# Strand, Helix and a Patch of Lysines: Designing a Minibinder for a Roadblock Protein

The target is a Roadblock/LAMTOR2 domain-containing protein from bdelloid rotifers, and the sequence used here may be just one domain of it. Roadblock domains are small folds best known from dynein light chains and the Ragulator complex.

Target sequence: MTLPQLFAHIDGIEAVLVLDKDGTPILKLPTAEIVDQLDLQTIIPSAQTLQDQSQRTNLKKLKTIVTYWSARQIITYNVPPLVFIIAADTTVNTGALLNLYTDFQTIATENFTNKS

The binder is an 80-residue minibinder.

Starting design: MKERVLQVTMRLGKERVRVRIYYIENPEVTEEDLELFARAVARVFLKFLRKGMNPEGKIKSLRITEDDGVLYVDIELLPP

Backbone model:
């Protein structure tokens, strides 16, 4: 499954954002304009901060963070060396979104430099 | 290697933010480590509860409970 196919696969996904190891956005779907209109500026620094804190506290195997907001849920997937972030409306089943973790592992392996 | 869940709920009056953290169990992780991480989560998301305010918040109380394998951390915040 490709990242654009997620929108057809799960109804209610609003945006997908991929960050590199330095926290730099490398992919914004459906468009950069749509992703930037969502208030993700807090989420990006928060994801980096929590990853740093997990290293300081022996919580080194952080997988996924789900944050529930009034208008949407934000899910951050730690798939080193990448971070995937999904914004979805509150009606989407969180379990279905969590199941995407293995798809993101495959995408990272096939499409980015984290190959053995 | 077992997946674990830490749920942090932060409350200020009627406002509430809920964060679920999925991590892989590591024998070296202590309750103190989880509490420190939960406090970091609260600090990071405080600004959503206190619009336009200093992100440094004061914690009125912190309670840790476990139910059905999930560790719950409930944080009540002081008003500014």

The structures are computed models, and every effect on binding described below comes from a computed interface score, not from a laboratory test.

In the starting model, the binder meets the target with two elements. Its second strand runs beside a target strand, with backbone hydrogen bonds from Arg18, Arg20, Tyr22 and Ile24 to target residues between Lys61 and Tyr68. Its first helix lies over a largely greasy surface: Phe37, Val41 and Val44 meet target Leu50, while Phe45 and Phe48 reach target Trp69. At the edges, binder Glu3 forms a salt bridge with target Lys63, and binder Asp33 hydrogen-bonds to target Asn58.

Each step changes the working design, meaning the best one so far. Substitutions are carried forward only if the result ranks higher.

## 1. Tyr22Phe + Phe48Leu

Q: What happens when strand residue Tyr22 loses its hydroxyl and helix residue Phe48 becomes a smaller, non-aromatic Leu?

A: The pair ranks lower than the starting design, which remains the working design. Phe22 keeps the backbone hydrogen bonds to target Lys63 and Thr64, still touches Thr64 and Leu98, and adds Val66. Leu48 still reaches target Thr42 and Trp69. The contact lists therefore don't explain the drop. One possibility is that Leu, lacking an aromatic ring, makes a poorer partner for Trp69.

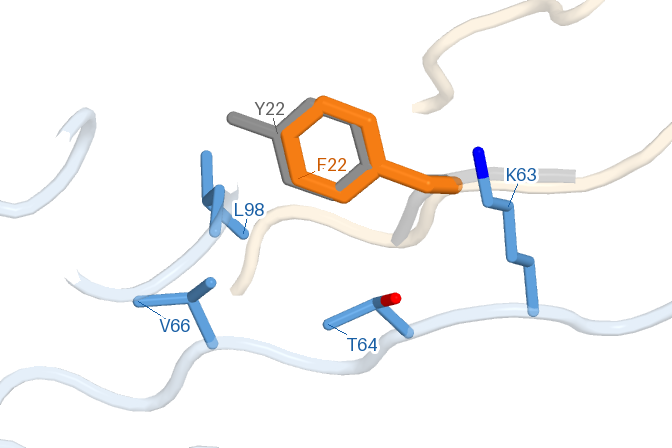
Close-up of Tyr22Phe near target Lys63, Thr64, Val66 and Leu98, with the old side chain in gray, the new one in orange and the target's residues in blue. In every panel, a dashed line is a polar contact in that particular model; a bond that most other predictions lack is treated as absent in the text.

## 2. Met10Phe + Arg63Asn

Q: Can substitutions away from the interface, Met10Phe on the first strand and Arg63Asn on the third, shift the prediction?

A: Predicted binding stays about the same, so neither substitution is kept. Neither position has a lasting contact with the target, before or after. The one recorded difference is elsewhere, where binder Val17 loses its contact with target Trp69. The flat result probably reflects how far both side chains are from the target.

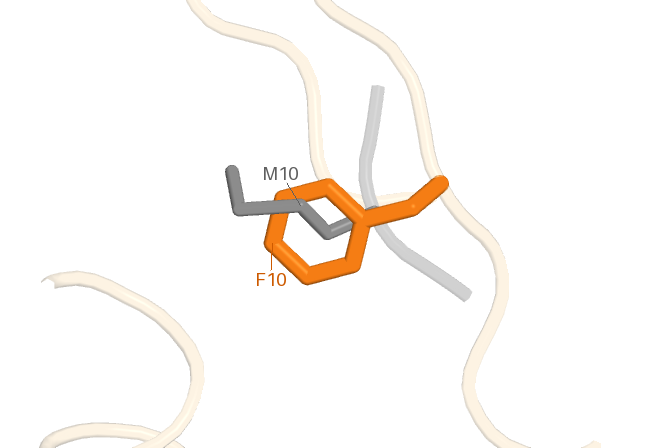
Close-up of Met10Phe, with no target residue close enough to be drawn.

## 3. Ile21Pro + Tyr22Ala

Q: How does the second strand respond when two neighbors in its middle change, Ile21 to Pro and Tyr22 to Ala?

A: This step is predicted to weaken binding greatly, and the working design stays as it was. Ile21 had rested against target Ile65, whereas Pro21 meets Leu62. Tyr22 had held Lys63 and Thr64 through its backbone and touched Leu98, but Ala22 only grazes the first two. Ile24 also loses its backbone bond to Lys61. Proline has no backbone NH to donate, so it may well disturb the strand pairing, though Ala22 can't be cleared of blame.

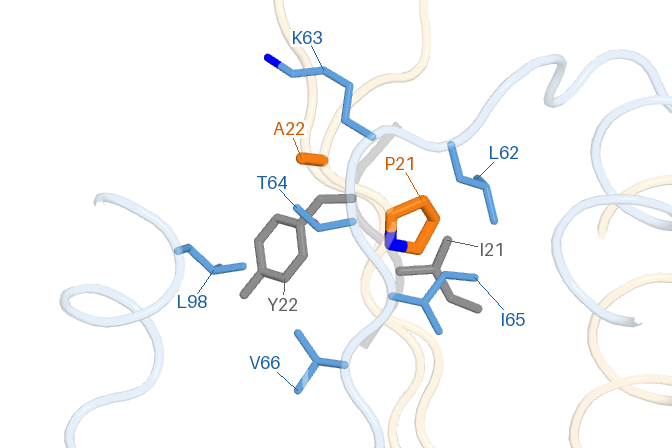
Close-up of Tyr22Ala and Ile21Pro with target Leu62, Lys63, Thr64, Ile65, Val66 and Leu98.

## 4. Asn26Gln + Val41Met + Phe45Trp

Q: What do longer or bulkier side chains do at loop residue Asn26 and helix residues Val41 and Phe45?

A: The triple change comes out far behind in the prediction, and none of it is kept. Met41 still meets target Leu50, as Val41 did. Trp45 holds on to Trp69 but gives up Thr67, and Gln26 loses a slight touch on Asn58. New contacts from Val19, Ile21 and Tyr23 don't compensate. Trp may simply be too large for the site that Phe45 filled, but the three changes can't be separated.

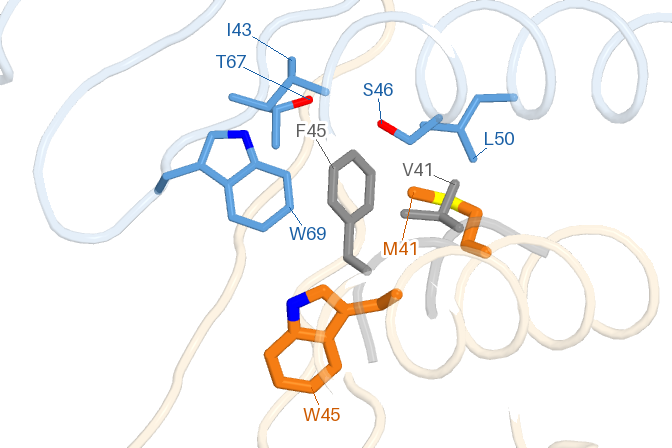
Close-up of Phe45Trp and Val41Met beside target Ile43, Ser46, Leu50, Thr67 and Trp69.

## 5. Tyr23Ile + Val41Phe

Q: What if an aromatic side chain is removed from the strand, as Tyr23Ile, and one is added to the helix, as Val41Phe?

A: By the score, this version is far inferior, so the working design is unchanged. Before, Tyr23 lay against target Leu59 and Val41 against target Leu50. Afterwards, the model can't place the binder on the target reliably, so there are no new contacts to compare. The result counts against the pair, but it doesn't show which member does the harm.

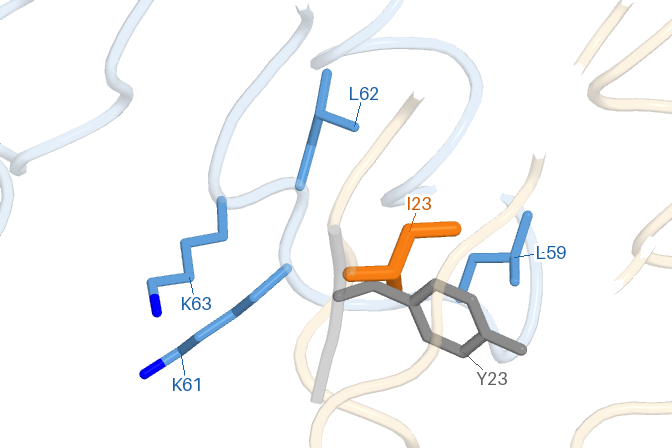
Close-up of Tyr23Ile with target Leu59, Lys61, Leu62 and Lys63.

## 6. Phe45Tyr + Asn54Asp

Q: What changes when helix residue Phe45 gains a hydroxyl as Tyr, while Asn54, in a loop away from the target, becomes Asp?

A: This pair is predicted to strengthen binding, and both substitutions join the working design. Tyr45 still rests against target Trp69, although the contact Phe45 made with Thr67 is no longer listed. Tyr22 picks up Val66. Asp54, like Asn54, has no steady contact with the target. Tyr may suit position 45 because it keeps an aromatic ring for Trp69 while tolerating polar neighbors such as target Ser46.

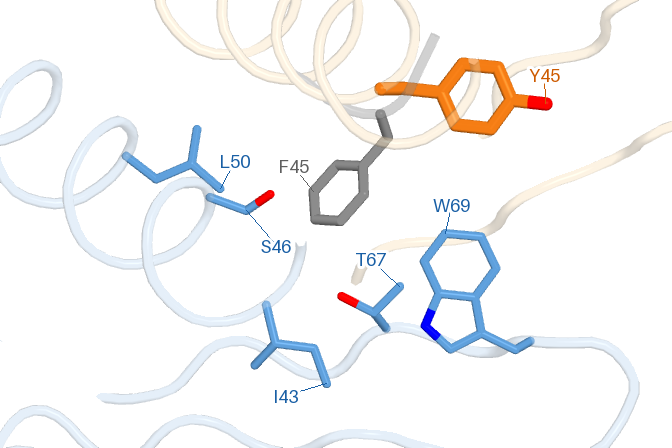
Close-up of Phe45Tyr beside target Ile43, Ser46, Leu50, Thr67 and Trp69.

## 7. Val19Leu + Val44Ile + Phe48Leu

Q: Do three reshaped greasy side chains, Val19Leu on the strand and Val44Ile and Phe48Leu on the helix, suit the surface?

A: The trio ranks far lower, and the working design keeps its original residues. Leu19 still touches target Thr67, and Ile44 still covers Ser46, Thr49 and Leu50. The clearest change is at position 48, where Phe had met Thr42, Pro45 and Ser46 but Leu meets Thr42 and Trp69. Tyr22 also loses Val66. Losing the aromatic ring at 48 may contribute, but the other two changes could matter too.

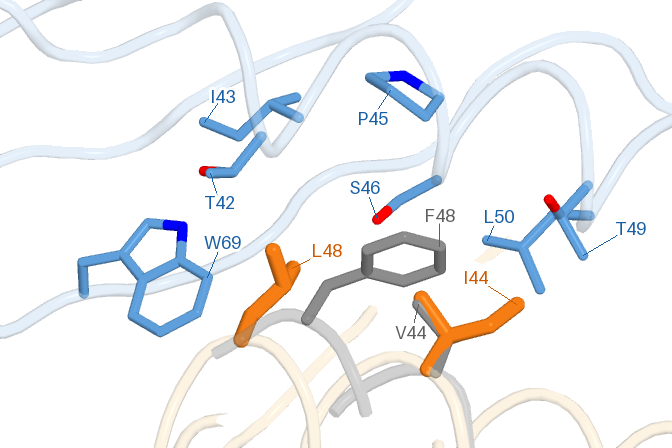
Close-up of Phe48Leu and Val44Ile with target Thr42, Ile43, Pro45, Ser46, Thr49, Leu50 and Trp69.

## 8. Arg43Asp + Gly69Trp

Q: Can a charge reversal on the helix, Arg43Asp, and a large loop residue, Gly69Trp, act from outside the contact surface?

A: The combination is predicted to diminish binding, and neither change is carried forward. Neither residue contacts the target steadily in either version. Elsewhere, Ile24 loses both its backbone hydrogen bond and its side-chain contact with target Lys61, while Ile21 and Phe37 gain Leu62 and Glu28 gains Asn58. The contacts don't settle why the balance is unfavorable.

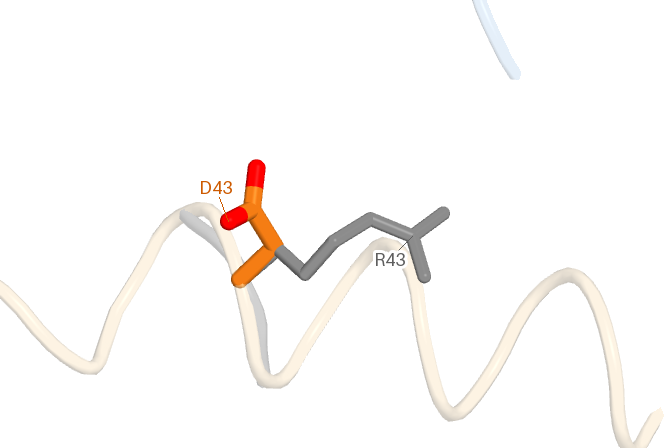
Close-up of Arg43Asp, with no target residue close enough to be drawn.

## 9. Val17Leu + Ala40Glu

Q: What follows from a larger greasy residue at the start of the second strand, Val17Leu, and an acidic one on the helix, Ala40Glu?

A: The new version comes out ahead in the prediction, and both substitutions enter the working design. Leu17 rests against target Trp69 as Val17 did, and Glu40 stays beside target Gln53 as Ala40 did. Nearby, Ile21 and Phe37 both gain Leu62, and Tyr45 gains Ser46. Leu may offer Trp69 more greasy surface than Val, but this step doesn't isolate it from Glu40.

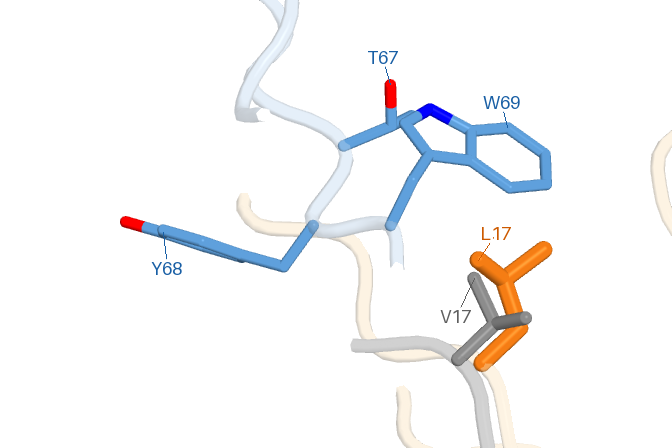
Close-up of Val17Leu beside target Thr67, Tyr68 and Trp69.

## 10. Glu28Thr + Val41Ile + Tyr45Thr

Q: What happens with Glu28Thr in the loop, together with Val41Ile and Tyr45Thr on the helix?

A: Predicted binding is far weaker, and the working design stands. Thr28 keeps the backbone hydrogen bond to target Asn58 and adds another, and Ile41 still meets Leu50. Position 45 changes most: Tyr had touched Ser46, Leu50, Thr67 and Trp69, while Thr has no steady contact at all. Thr is probably too small to cover that surface, which makes it the likeliest culprit, though not a proven one.

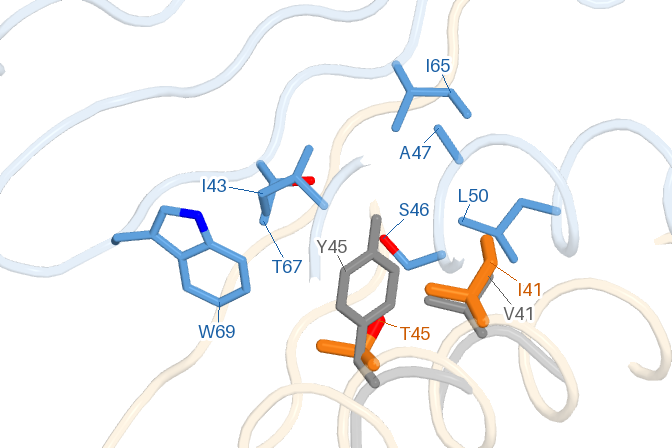
Close-up of Tyr45Thr and Val41Ile with target Ile43, Ser46, Ala47, Leu50, Ile65, Thr67 and Trp69.

## 11. Ile24Val + Asp33Gln + Val41Ile

Q: How does the design fare with a slimmer strand residue, Ile24Val, a neutral helix residue, Asp33Gln, and a bulkier one, Val41Ile?

A: It ranks far lower, and all three are dropped. Val24 retains the backbone bond to target Lys61 and the contacts with Lys61 and Lys63, and Ile41 retains Leu50. Asp33, however, had both touched and hydrogen-bonded to target Asn58, whereas Gln33 only grazes Thr57. Losing that polar link is a plausible cause, but the other two substitutions remain possible contributors.

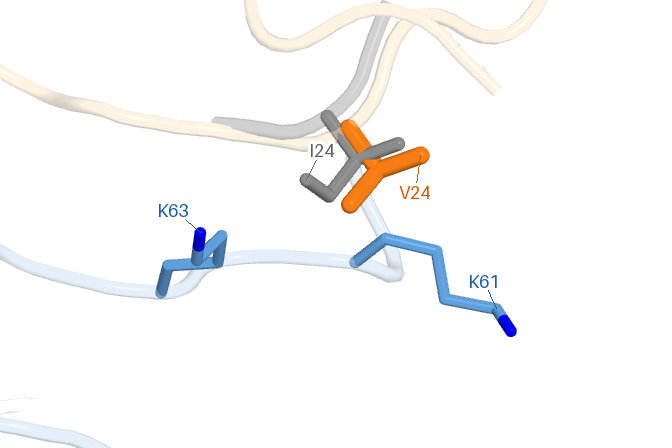
Close-up of Ile24Val near target Lys61 and Lys63.

## 12. Tyr22Asp + Gly69Asp

Q: Does strand residue Tyr22 need its aromatic ring, or will a small acid do, with Gly69Asp added in a distant loop?

A: Ranking is about level with the working design, which is retained. Tyr22 had touched target Thr64, Val66 and Leu98. Asp22 makes none of those side-chain contacts but keeps the backbone hydrogen bonds to Lys63 and Thr64. Asp69 doesn't contact the target. A negative charge near Lys63 may offset part of what the ring provided.

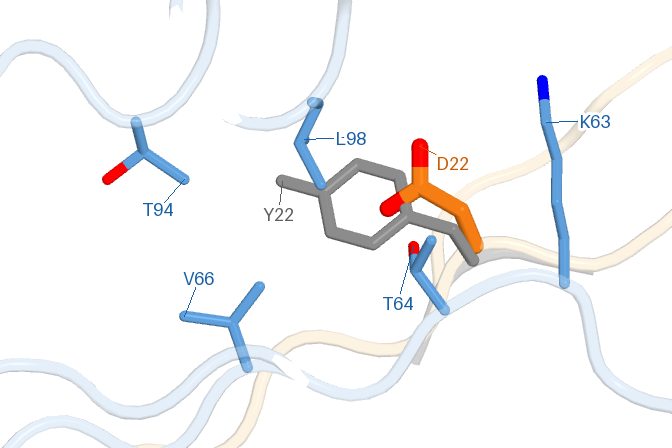
Close-up of Tyr22Asp with target Lys63, Thr64, Val66, Thr94 and Leu98.

## 13. Met1Pro + Met53Val + Lys58Ala

Q: Can three loop substitutions away from the target, Met1Pro, Met53Val and Lys58Ala, influence the interface?

A: They are predicted to boost binding, and all three are carried forward. None of these residues contacts the target steadily before or after. The recorded differences lie elsewhere: the side chain of Tyr45 gains a hydrogen bond to the backbone of target Ala47, while Tyr23 loses Leu59. Nothing in the contacts ties these shifts to a particular substitution, so the cause stays open.

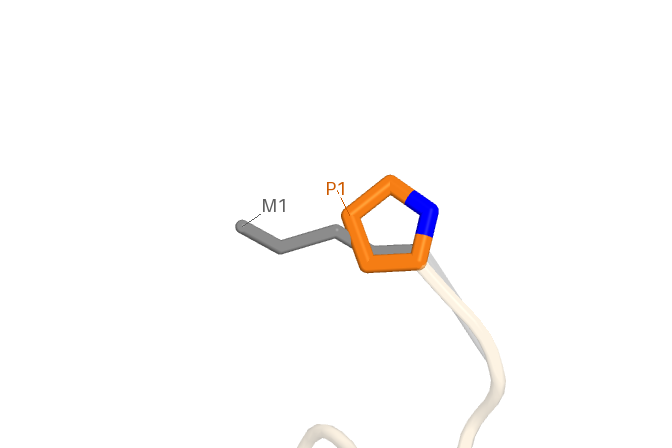
Close-up of Met1Pro, with no target residue close enough to be drawn.

## 14. Val29Leu + Leu36Arg + Glu40Ala

Q: What is the effect of Val29Leu in the loop before the helix, combined with Leu36Arg and Glu40Ala on the helix?

A: The score hardly distinguishes this version from the working design, which stays in place. Leu29 meets target Asn58 and Leu59, just as Val29 did. Residue 36 faces no target residue, and residue 40 makes only light contact with Leu50 and Gln53 in both forms. Tyr23 gains Leu59 while Leu34 loses it. Leu and Val are similarly greasy, which may be why the swap at 29 is tolerated.

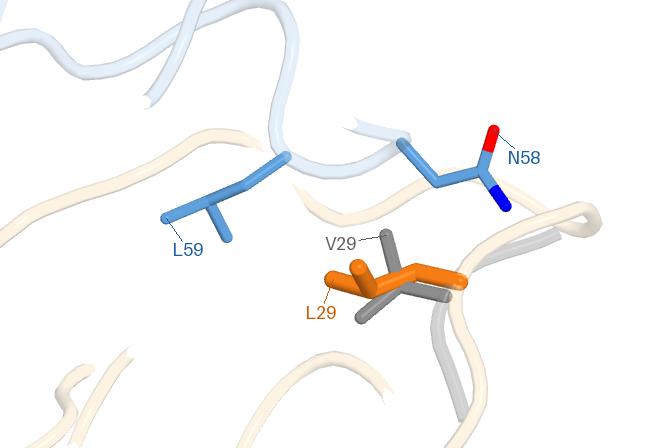
Close-up of Val29Leu with target Asn58 and Leu59.

## 15. Ile21Met + Glu40Tyr

Q: What do a more flexible strand residue, Ile21Met, and a large aromatic helix residue, Glu40Tyr, bring?

A: Together they are inferior by the score, and the working design keeps Ile21 and Glu40. Met21 preserves the contacts with target Leu62 and Ile65. Tyr40 touches Thr49, Leu50 and Gln53 more firmly than Glu40 did, and Tyr23 gains contacts too. Against that, Arg20 loses Tyr68, Tyr22 loses Val66 and Asp33 loses its contact with Asn58. Those losses may outweigh the gains.

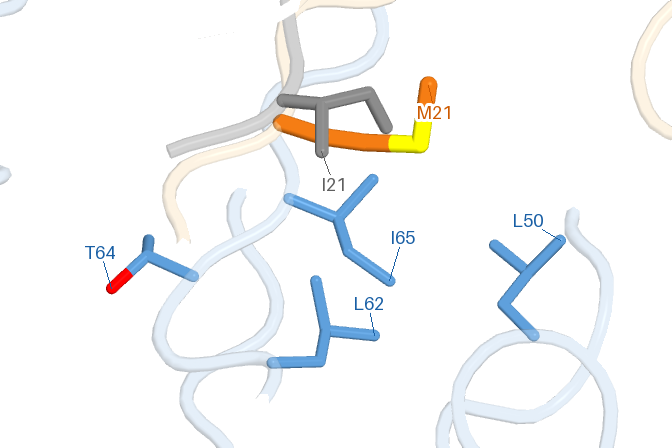
Close-up of Ile21Met with target Leu50, Leu62, Thr64 and Ile65.

## 16. Leu17Met + Arg18Ser + Val29His

Q: How do Leu17Met and Arg18Ser on the second strand, plus Val29His in the loop, alter the fit?

A: This version falls behind in the prediction, and none of the three is kept. Met17 holds target Trp69 and adds Thr67. Arg18 had paired with Tyr68 through its backbone and rested against it, but Ser18 merely brushes Val66, Thr67 and Tyr68. His29 has a looser hold on Asn58 and Leu59 than Val29 had. Shorter Ser18 probably covers Tyr68 less well, though the blame may be shared.

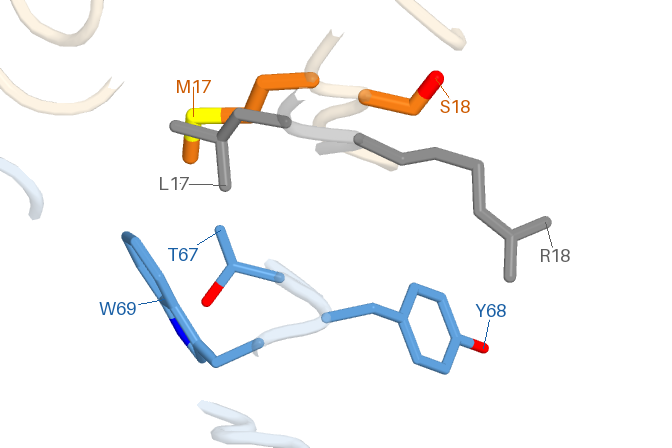
Close-up of Arg18Ser and Leu17Met beside target Thr67, Tyr68 and Trp69.

## 17. Val29Leu + Leu46Val

Q: What does Val29Leu do when its partner is Leu46Val, on a part of the helix that doesn't touch the target?

A: Predicted binding is essentially unchanged, so the working design is kept. Leu29 again occupies the same place against target Asn58 and Leu59, and residue 46 has no steady target contact in either form. Tyr23 gains Leu59, with no clear benefit. The similar greasy character of Val and Leu probably explains the tolerance at 29.

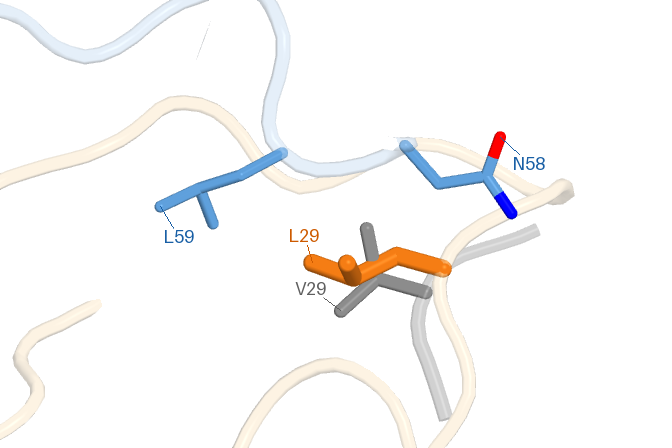
Close-up of Val29Leu, paired in this step with Leu46Val, with target Asn58 and Leu59.

## 18. Asn26Tyr + Phe37Tyr + Val41Ile

Q: What if loop residue Asn26 and helix residue Phe37 both become Tyr, alongside Val41Ile?

A: The trio is predicted to weaken binding by a large margin, and the working design is unaltered. Asn26's side chain had bonded to the backbone of target Asn58, while Tyr26 lies against Leu59 instead. Phe37 had covered Leu50, Gln53, Ser54, Leu59 and Leu62, but Tyr37 loses both Leu50 and Leu62. Ile41 only skims Leu50. The added hydroxyl at 37 may sit badly among leucines, though three changes are entangled here.

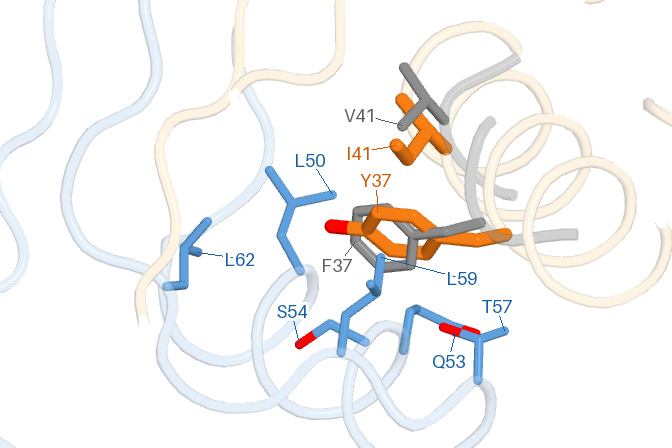
Close-up of Phe37Tyr and Val41Ile with target Leu50, Gln53, Ser54, Thr57, Leu59 and Leu62.

## 19. Arg20Ala + Tyr22Glu

Q: Can the strand do without the long side chain of Arg20, as Ala, if Tyr22 becomes an acidic Glu?

A: The result ranks about equal to the working design, which is not replaced. Ala20 keeps the backbone hydrogen bond to target Val66 but loses Arg20's contact with Tyr68. Glu22 keeps its backbone bonds to Lys63 and Thr64, touches Lys63 and adds a hydrogen bond to Thr64, while giving up Val66 and Leu98. Attraction between Glu22 and the positive Lys63 may balance the losses.

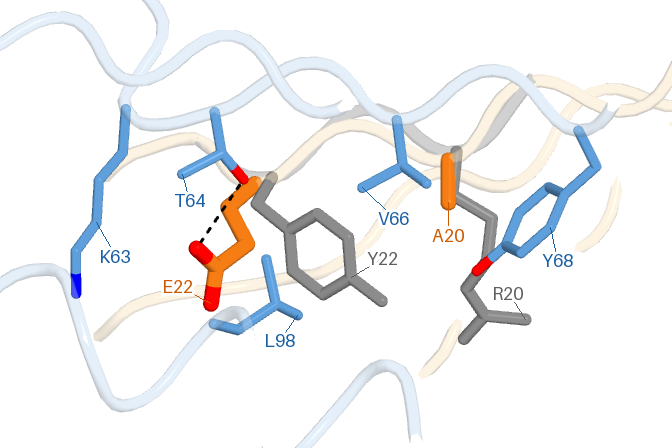
Close-up of Tyr22Glu and Arg20Ala with target Lys63, Thr64, Val66, Tyr68 and Leu98.

## The best design

The overall best is the working design from step 13. It carries Phe45Tyr, Asn54Asp, Val17Leu, Ala40Glu, Met1Pro, Met53Val and Lys58Ala, and it ranks far higher than the starting design.

Final design: PKERVLQVTMRLGKERLRVRIYYIENPEVTEEDLELFAREVARVYLKFLRKGVDPEGAIKSLRITEDDGVLYVDIELLPP

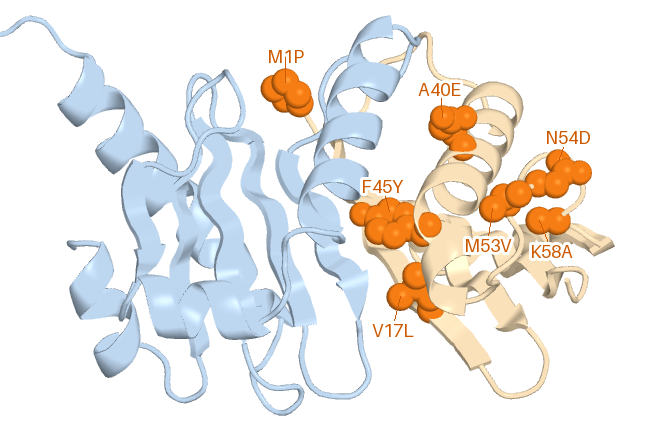
The whole final complex, with the target in pale blue, the binder in pale orange and the side chains that differ from the start as orange spheres.

## What this target wants from a binder

The predictions favor a strand that pairs with the target's Lys63 to Tyr68 stretch through its backbone. Binder positions 18, 20 and 22 carry that pairing. Position 22 accepts Tyr, Asp or Glu with little change, provided the backbone bonds remain. Proline at 21 looks risky, although it was tried only alongside Tyr22Ala.

On the helix, they favor greasy side chains facing target Leu50. Phe fits position 37, and Val is the safest choice at 41, since every version with Met, Phe or Ile there fares far worse, always in company with other changes. Position 45 favors Tyr, which contacts Ser46, Leu50 and Thr67 and bonds to the backbone of Ala47 in the final model. Trp and Thr both appear in much weaker combinations. Phe is the better bet at 48, because both versions with Leu rank lower.

Near target Trp69, Leu at 17 belongs to an improved pair. Near target Asn58, keep the acidic Asp33 and a small greasy residue at 29, where Val and Leu seem interchangeable. Glu3 keeps its salt bridge with Lys63 throughout the final model, but it was never varied, so its importance is untested.

Avoid judging a substitution by added contacts alone: Tyr40 gains them and its version still ranks lower. Changes far from the interface can also accompany a better prediction, for reasons the contacts don't reveal.